The target is an excisionase family DNA binding domain-containing protein from Alphaproteobacteria.

Target sequence: MNVFHTVEQVAERLGLHPKTVLRFIREGRLRATRVGKSYRIIASDLDAFAGVDTSAAKHSVRVTSILEVGDLDLDRAQTIATFLSTAIMSTQARPNPIQLTTAFDDAARLLKVVIIGTPADTAQLLQLTQIQLENLR

Starting minibinder sequence: HLTEREVILDIIPAVLDRFFAKLREISAEIGEPVKWALTGPQYDDDGRFAMLGVISFGDRELPLEFSAPTPRELRRKLFN

Modelled complex:
């Protein structure tokens, strides 16, 4: 999805004339960044302007994800556990923080990671985990 | 004059170092593979800050709890 919108895209989504959107920008009612002769509007600023409540979901959705990472030794398992423990701290101030459990079986050389959180938090953490795993040797 | 976030960032490595040091001690003494699990960091329903661990070896389990009413209190316990 686009993080930025043009004035024409904003006008189309709101059912307004582009000149009206430009007036809102000039009046400071809609934040926009000027790039040359055109404006770019951040999607979250458009949501706030339109009165969209993005802080509350209509449905309570939680995702339970289980990752299994094989062929690890204790040192690498510790590295992953440390990374994930640190990474979830930003979610702990929110109403539905990530719950994280890591478990390692040394004999099987197998790490299991259980992540319980919102779909958005889970997706972000899984992407970060993939990057970390690609940097391990 | 650390912020709460900075306090927690000190705590996480310190807890993990203590937990894994105990794990290595047990592993060396027993001479057999071990299992471990860690939950957290988290705030429980009473607002306490916690990281909870378990080390499993043979048919035994050793729970290790790192918790306190606040992150600052836990940091104090870990470093002093």
């Amino acid at each position: 999805m686009n993080v930025f919108h043009t004035v024409e895209q904003v006008a189309e989504r709101l059912g307004l004339h582009p000149k009206t959107v430009l007036r809102f920008i000039r009046e400071g009612r809609l934040r926009a960044t000027r790039v040359g002769k055109s404006y770019r509007i951040i999607a979250s600023d458009l949501d706030a302007f339109a009165g969209v409540d993005t802080s509350a979901a209509k449905h309570s959705v939680r995702v339970t994800s289980i990752l299994e990472v094989g062929d690890l030794d204790l040192d690498r398992a510790q590295t992953i556990a440390t990374f994930l423990s640190t990474a979830i701290m930003s979610t702990q101030a929110r109403p539905n923080p990530i719950q994280l459990t890591t478990a390692f079986d040394d004999a099987a050389r197998l790490l299991k990671v259980v992540i319980i959180g919102t779909p958005a938090d889970t997706a972000q953490l899984l992407q970060l985990t993939q990057i970390q795993l690609e940097n391990l040797r | 004059h650390l912020t709460e976030r900075e306090v927690i960032l000190d705590i996480i490595p310190a807890v993990l170092d203590r937990f894994f040091a105990k794990l290595r001690e047990i592993s060396a003494e027993i001479g057999e593979p071990v299992k471990w699990a860690l939950t957290g960091p988290q705030y429980d329903d009473d607002g306490r800050f916690a990281m909870l661990g378990v080390i499993s070896f043979g048919d035994r389990e050793l729970p290790l709890e790192f918790s306190a009413p606040t992150p600052r209190e836990l940091r104090r316990k870990l470093f002093n």

All structures and binding outcomes described here are computed predictions, not measurements.

## Trial 1: I12Y

The parent sequence, meaning the best design so far, is initially the starting minibinder. I12Y changes Ile12 in its first helix, which rests against target Ser85 and Met89. The variant's predicted affinity probably stays level with the parent's, and the edit is not kept. Tyrosine also reaches target Gln92, but binder Pro41 and Tyr43 lose contacts, possibly cancelling any gain.

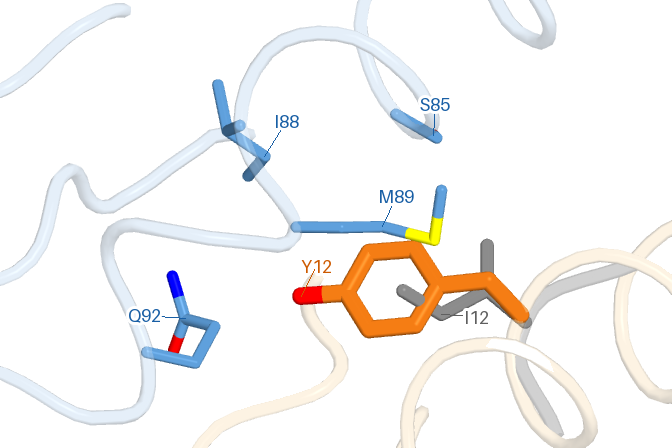
I12Y beside target Ser85, Ile88, Met89 and Gln92, with the old side chain gray, the new one orange and target residues blue. The close-ups each come from a single predicted structure, whose polar contacts are dashed; the text goes by what most predictions agree on, which may be fewer bonds.

## Trial 2: S27K

S27K replaces a first-helix serine that makes no lasting target contact. The binder carrying it is predicted to outperform the parent sequence, and the edit is kept. Lys27 forms a salt bridge with target Asp106, suggesting that a long, positive side chain exploits a charge beyond serine's reach.

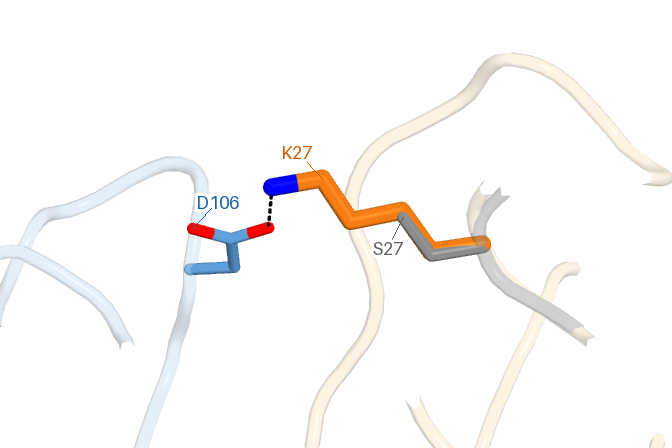
S27K beside target Asp106.

## Trial 3: W36V+G40I

Binder Trp36, in the first strand, touches target Leu74, Ala77, Ala81, Thr102 and Phe104, while binder Gly40, in the following loop, shares a backbone hydrogen bond with target Leu100. The computed effect of W36V+G40I on binding is unfavorable. Val36 retains only the backbone bond to Phe104. Ile40 presses against target Ile88 and Leu100 but loses its backbone bond, and binder Thr39 releases target Thr101. This trial alone cannot separate the edits.

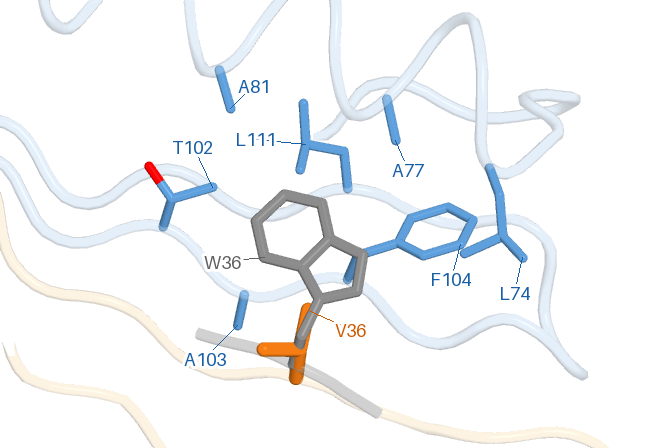
W36V among target Leu74, Ala77, Ala81, Thr102 and Phe104.

## Trial 4: T3S+G40A

T3S+G40A alters binder Thr3, which lacks stable target contact, and Gly40, which bonds to target Leu100. Predicted affinity stands far below that of the parent sequence. Ala40 keeps that bond and touches target Ser85, Ile88 and Leu100, but binder Thr39 and Pro41 lose target Thr101 and Ile88, respectively. Even a methyl group may crowd this loop, although G40A is not tested alone.

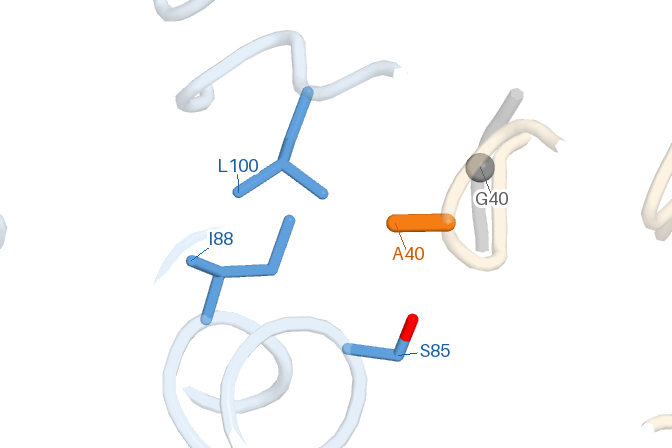
G40A beside target Ser85, Ile88 and Leu100.

## Trial 5: Q42W

Q42W replaces a second-strand glutamine that grazes target Gln92. The variant's modelled affinity probably sinks below that of the parent sequence. Tryptophan engages Gln92 no better, and packing increases elsewhere, so the contacts do not explain the decline.

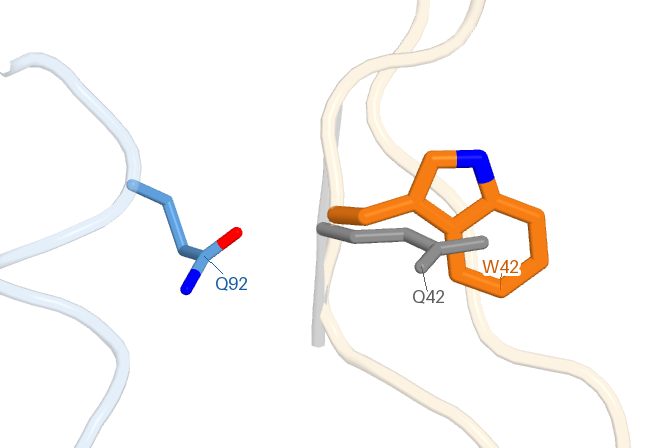
Q42W beside target Gln92.

## Trial 6: L9F+T39G

In the binder, first-helix Leu9 lightly touches target Thr86, and first-strand Thr39 hydrogen-bonds to target Thr101. With L9F+T39G, the binder is predicted to underperform the parent sequence by a wide margin. Phe9 meets target Thr86 and Met89, but Gly39 loses the hydrogen bond. That loss and glycine's flexibility within a strand may outweigh the added packing, though neither edit is isolated.

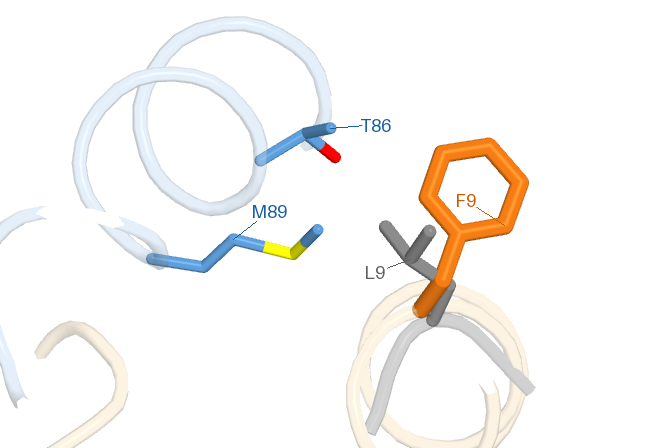
L9F beside target Thr86 and Met89.

## Trial 7: L9I+I12S

L9I+I12S changes binder Leu9, at the edge of target Thr86, and binder Ile12, which covers target Ser85 and Met89. The binding prediction is unfavorable. Ile9 has no persistent contact, and Ser12 only brushes Met89. A small polar serine is plausibly a poor partner for methionine, but L9I may contribute.

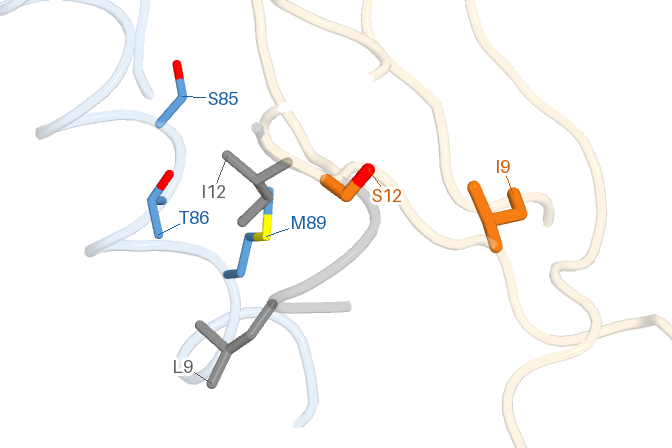
L9I+I12S beside target Ser85, Thr86 and Met89.

## Trial 8: Q42E+F49N

Binder Gln42 and third-strand Phe49 make marginal contact with target Gln92 and Met89, respectively. Computed affinity after Q42E+F49N stands below that of the parent sequence. Glu42 remains marginal, and Asn49 has no stable contact. Losing an aromatic ring near Met89 or adding a negative charge could be responsible, but these faint contacts settle little.

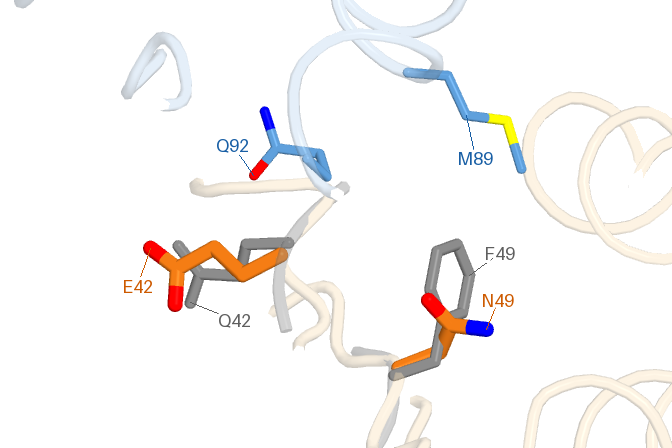
Q42E+F49N beside target Met89 and Gln92.

## Trial 9: P13Y+L23V

P13Y+L23V edits the binder's first helix, where Pro13 has no regular target partner and Leu23 touches target Leu74. The variant's predicted affinity probably rises above that of the parent sequence, and both edits are kept. Tyr13 lies against target Thr82 and Thr86, Val23 retains Leu74, and binder Ile12 gains Thr86. Exchanging a helix-straining proline for a ring that reaches the target is a plausible cause, though L23V may also matter.

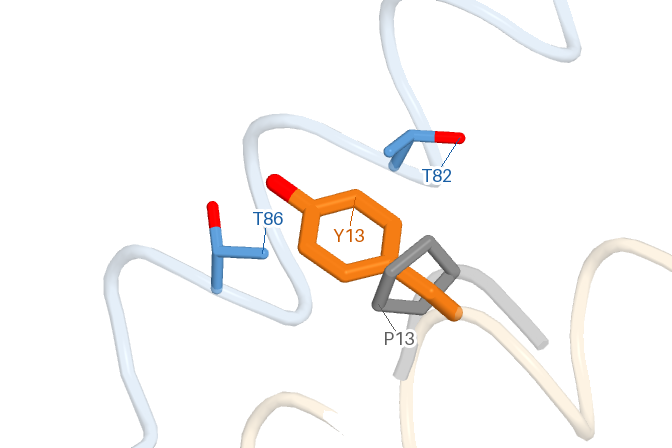
P13Y beside target Thr82 and Thr86.

## Trial 10: W36V

W36V alone removes the binder ring that touches target Leu74, Ala77, Ala81, Thr102 and Phe104. This binder roughly matches the parent sequence in modelled binding, and Trp36 stays. Val36 keeps its packing and backbone bond with Phe104, while the binder's first helix gains contacts that may compensate. This points toward G40I as the liability in trial 3, although the parent differs.

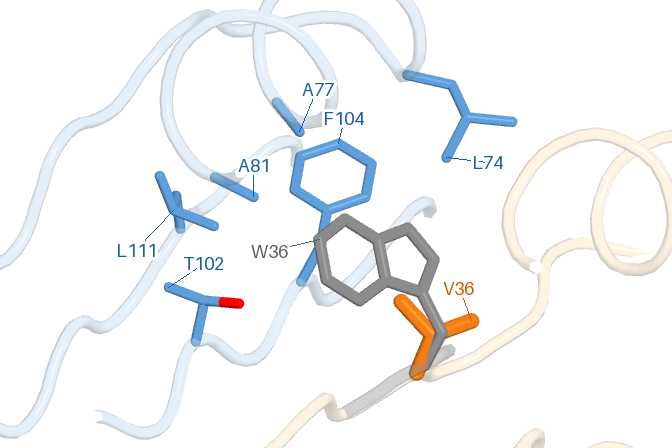
W36V among target Leu74, Ala77, Ala81, Thr102, Phe104 and Leu111.

## Trial 11: W36Y+P41S

W36Y+P41S changes the same tryptophan and binder Pro41, a loop residue that rests on target Ser85 and Ile88 and bonds through its backbone to target Gln92. The computed effect on binding is strongly unfavorable. The binder shifts position, and neither new residue holds a target contact. Since position 36 tolerates valine, losing proline's rigidity is a likely cause, but tyrosine's role remains unresolved.

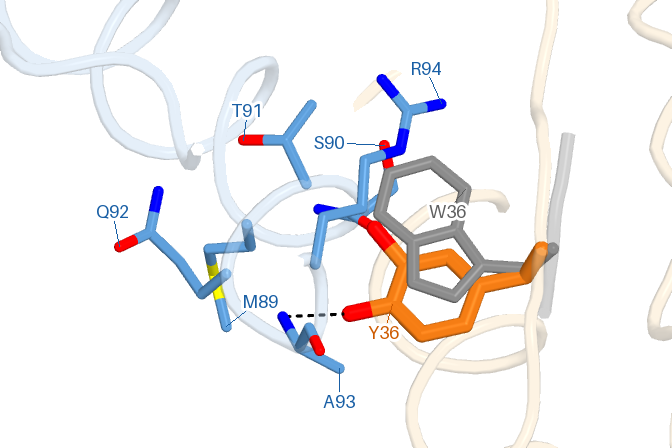
W36Y with target residues Met89 through Arg94.

## Trial 12: L16A+I30T

In the binder's first helix, Leu16 touches target Thr82, while Ile30 has no stable target contact. Predicted affinity after L16A+I30T stands above that of the parent sequence, and both edits are kept. Ala16 only skims target Gln78 and Thr82, but the backbone of binder Gly40 now bonds to target Ser85, and binder Pro41 reaches target Met89. Some contacts lapse, including that of binder Tyr13 with target Thr86. Small, helix-favoring alanine may let the binder settle differently, though neither edit is isolated.

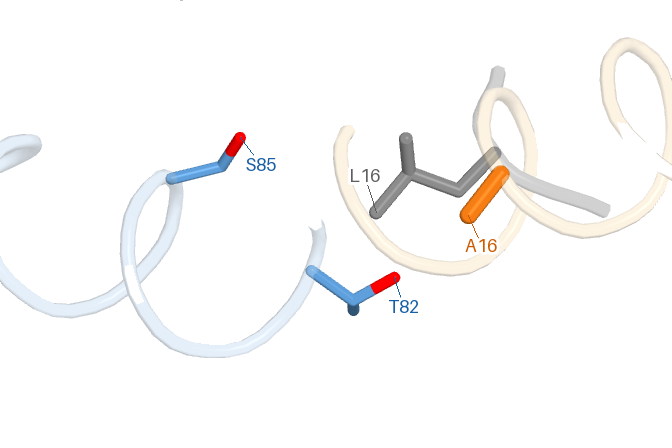
L16A beside target Thr82 and Ser85.

## Trial 13: I12Y

I12Y returns with binder Ile12 now touching target Ser85, Thr86 and Met89. The variant's computed affinity probably sinks below that of the parent sequence. Tyr12 hydrogen-bonds to target Thr82 but leaves Thr86 and Met89, while binder Trp36 and Thr39 lose contacts. Tyrosine retains Met89 in trial 1, so its cost may depend on how the surrounding residues orient it.

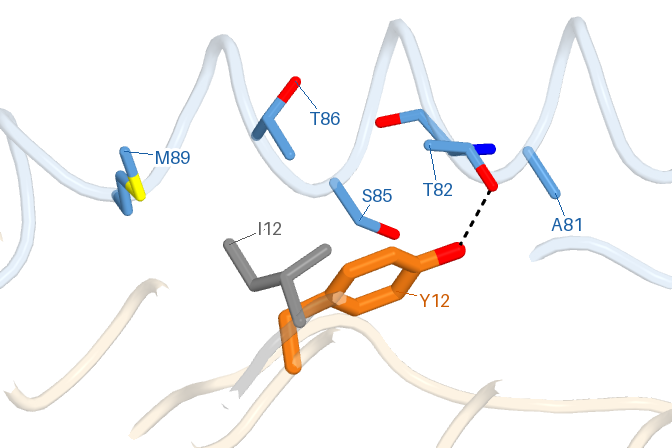
I12Y beside target Ala81, Thr82, Ser85, Thr86 and Met89.

## Trial 14: Q42R+A50V

Binder Gln42 grazes target Gln92, and third-strand Ala50 has no lasting target contact. Carrying Q42R+A50V, the binder is expected to bind about as well as the parent sequence, which is retained. Contacts are essentially unchanged, consistent with peripheral positions.

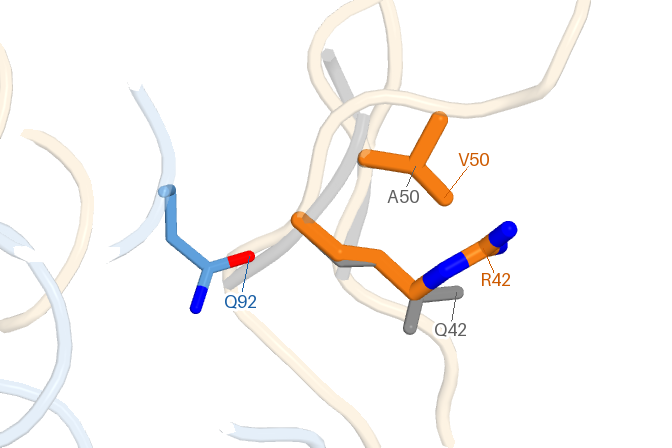
Q42R+A50V with target Gln92.

## Trial 15: Y13L+F20H

Y13L+F20H replaces first-helix rings that touch target Thr82 and Gln78, respectively. The predicted effect on binding is neutral, and neither edit is kept. Leu13 scarcely reaches Thr82, His20 retains Gln78, and binder Val23, Arg24 and Trp36 lose target Leu74. Histidine's flat ring may substitute adequately against the polar glutamine.

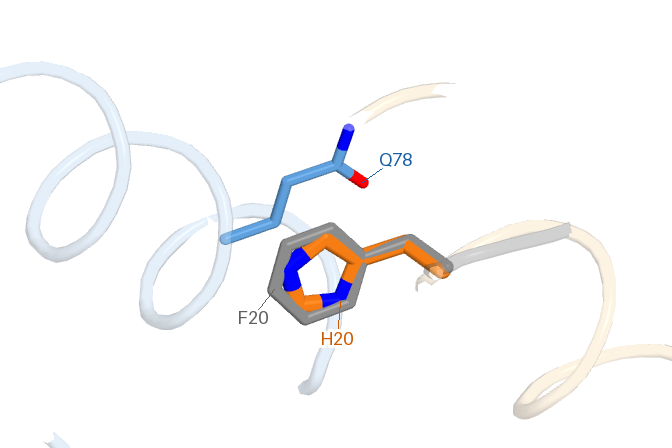
F20H beside target Gln78.

## Trial 16: R60D+R75Y

Binder Arg60, in the fourth strand, and Arg75, in the second helix, lack stable target contacts. Modelled affinity after R60D+R75Y stands about level with that of the parent sequence, which is retained. Neither replacement engages the target, which probably explains the tolerance for changed charge.

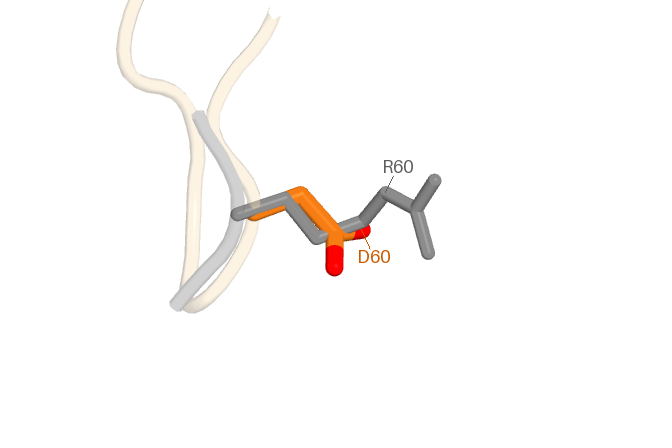
R60D, with no target residue near enough to draw.

## Trial 17: I12V+L38F

Binder Ile12 touches target Ser85, Thr86 and Met89, while first-strand Leu38 pairs its backbone with target Thr102. The I12V+L38F variant's predicted affinity probably stays level with that of the parent sequence, and neither edit is kept. Val12 loses Met89, perhaps offset by new packing from binder Tyr13 and Ala16. Phe38 preserves the backbone bond, which needs no particular side chain.

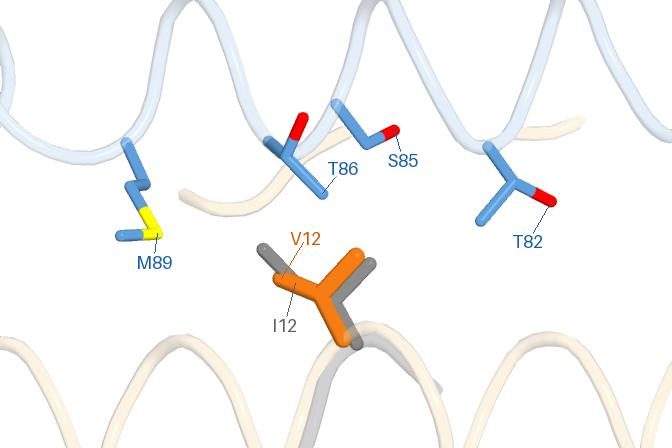
I12V beside target Thr82, Ser85, Thr86 and Met89.

## Final design and target preferences

The best design carries P13Y+L16A+L23V+S27K+I30T and ranks far above the start in predicted binding, with a confidently modelled interface.

Final sequence: HLTEREVILDIIYAVADRFFAKVREIKAETGEPVKWALTGPQYDDDGRFAMLGVISFGDRELPLEFSAPTPRELRRKLFN

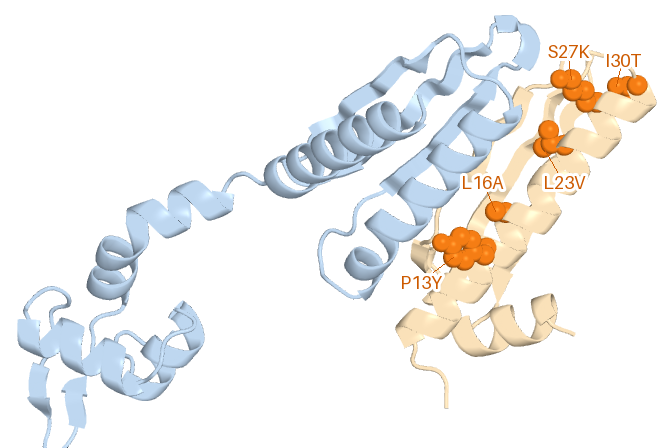
The final complex, with the target pale blue, the binder pale orange and side chains that differ from the start as orange spheres.

The predictions favor a binder that pairs backbones with the target's strand and lays a helix against the target's helix. Binder residues 34 to 40 run along target Asp106 to Leu100, supported by a salt bridge from binder Lys35 to target Asp105 and a hydrogen bond from binder Thr39 to target Thr101. Binder position 36 accepts tryptophan or valine, and position 38 leucine or phenylalanine.

On the binder helix, the clearest preference is for lysine at 27, opposite target Asp106. The predictions also favor a branched hydrophobic residue at 12 and, on evidence from paired edits, tyrosine or leucine at 13 and alanine at 16. Binder Ile8 and Leu9 cover target Met89, a ring at binder position 20 meets target Gln78, and binder Arg24 pairs with target Asp75.

The predictions argue against serine or tyrosine at binder position 12, tryptophan at 42 and, above all, changes to binder Thr39, Gly40 or Pro41. Every variant altering that segment ranks lower, although each also carries a second edit.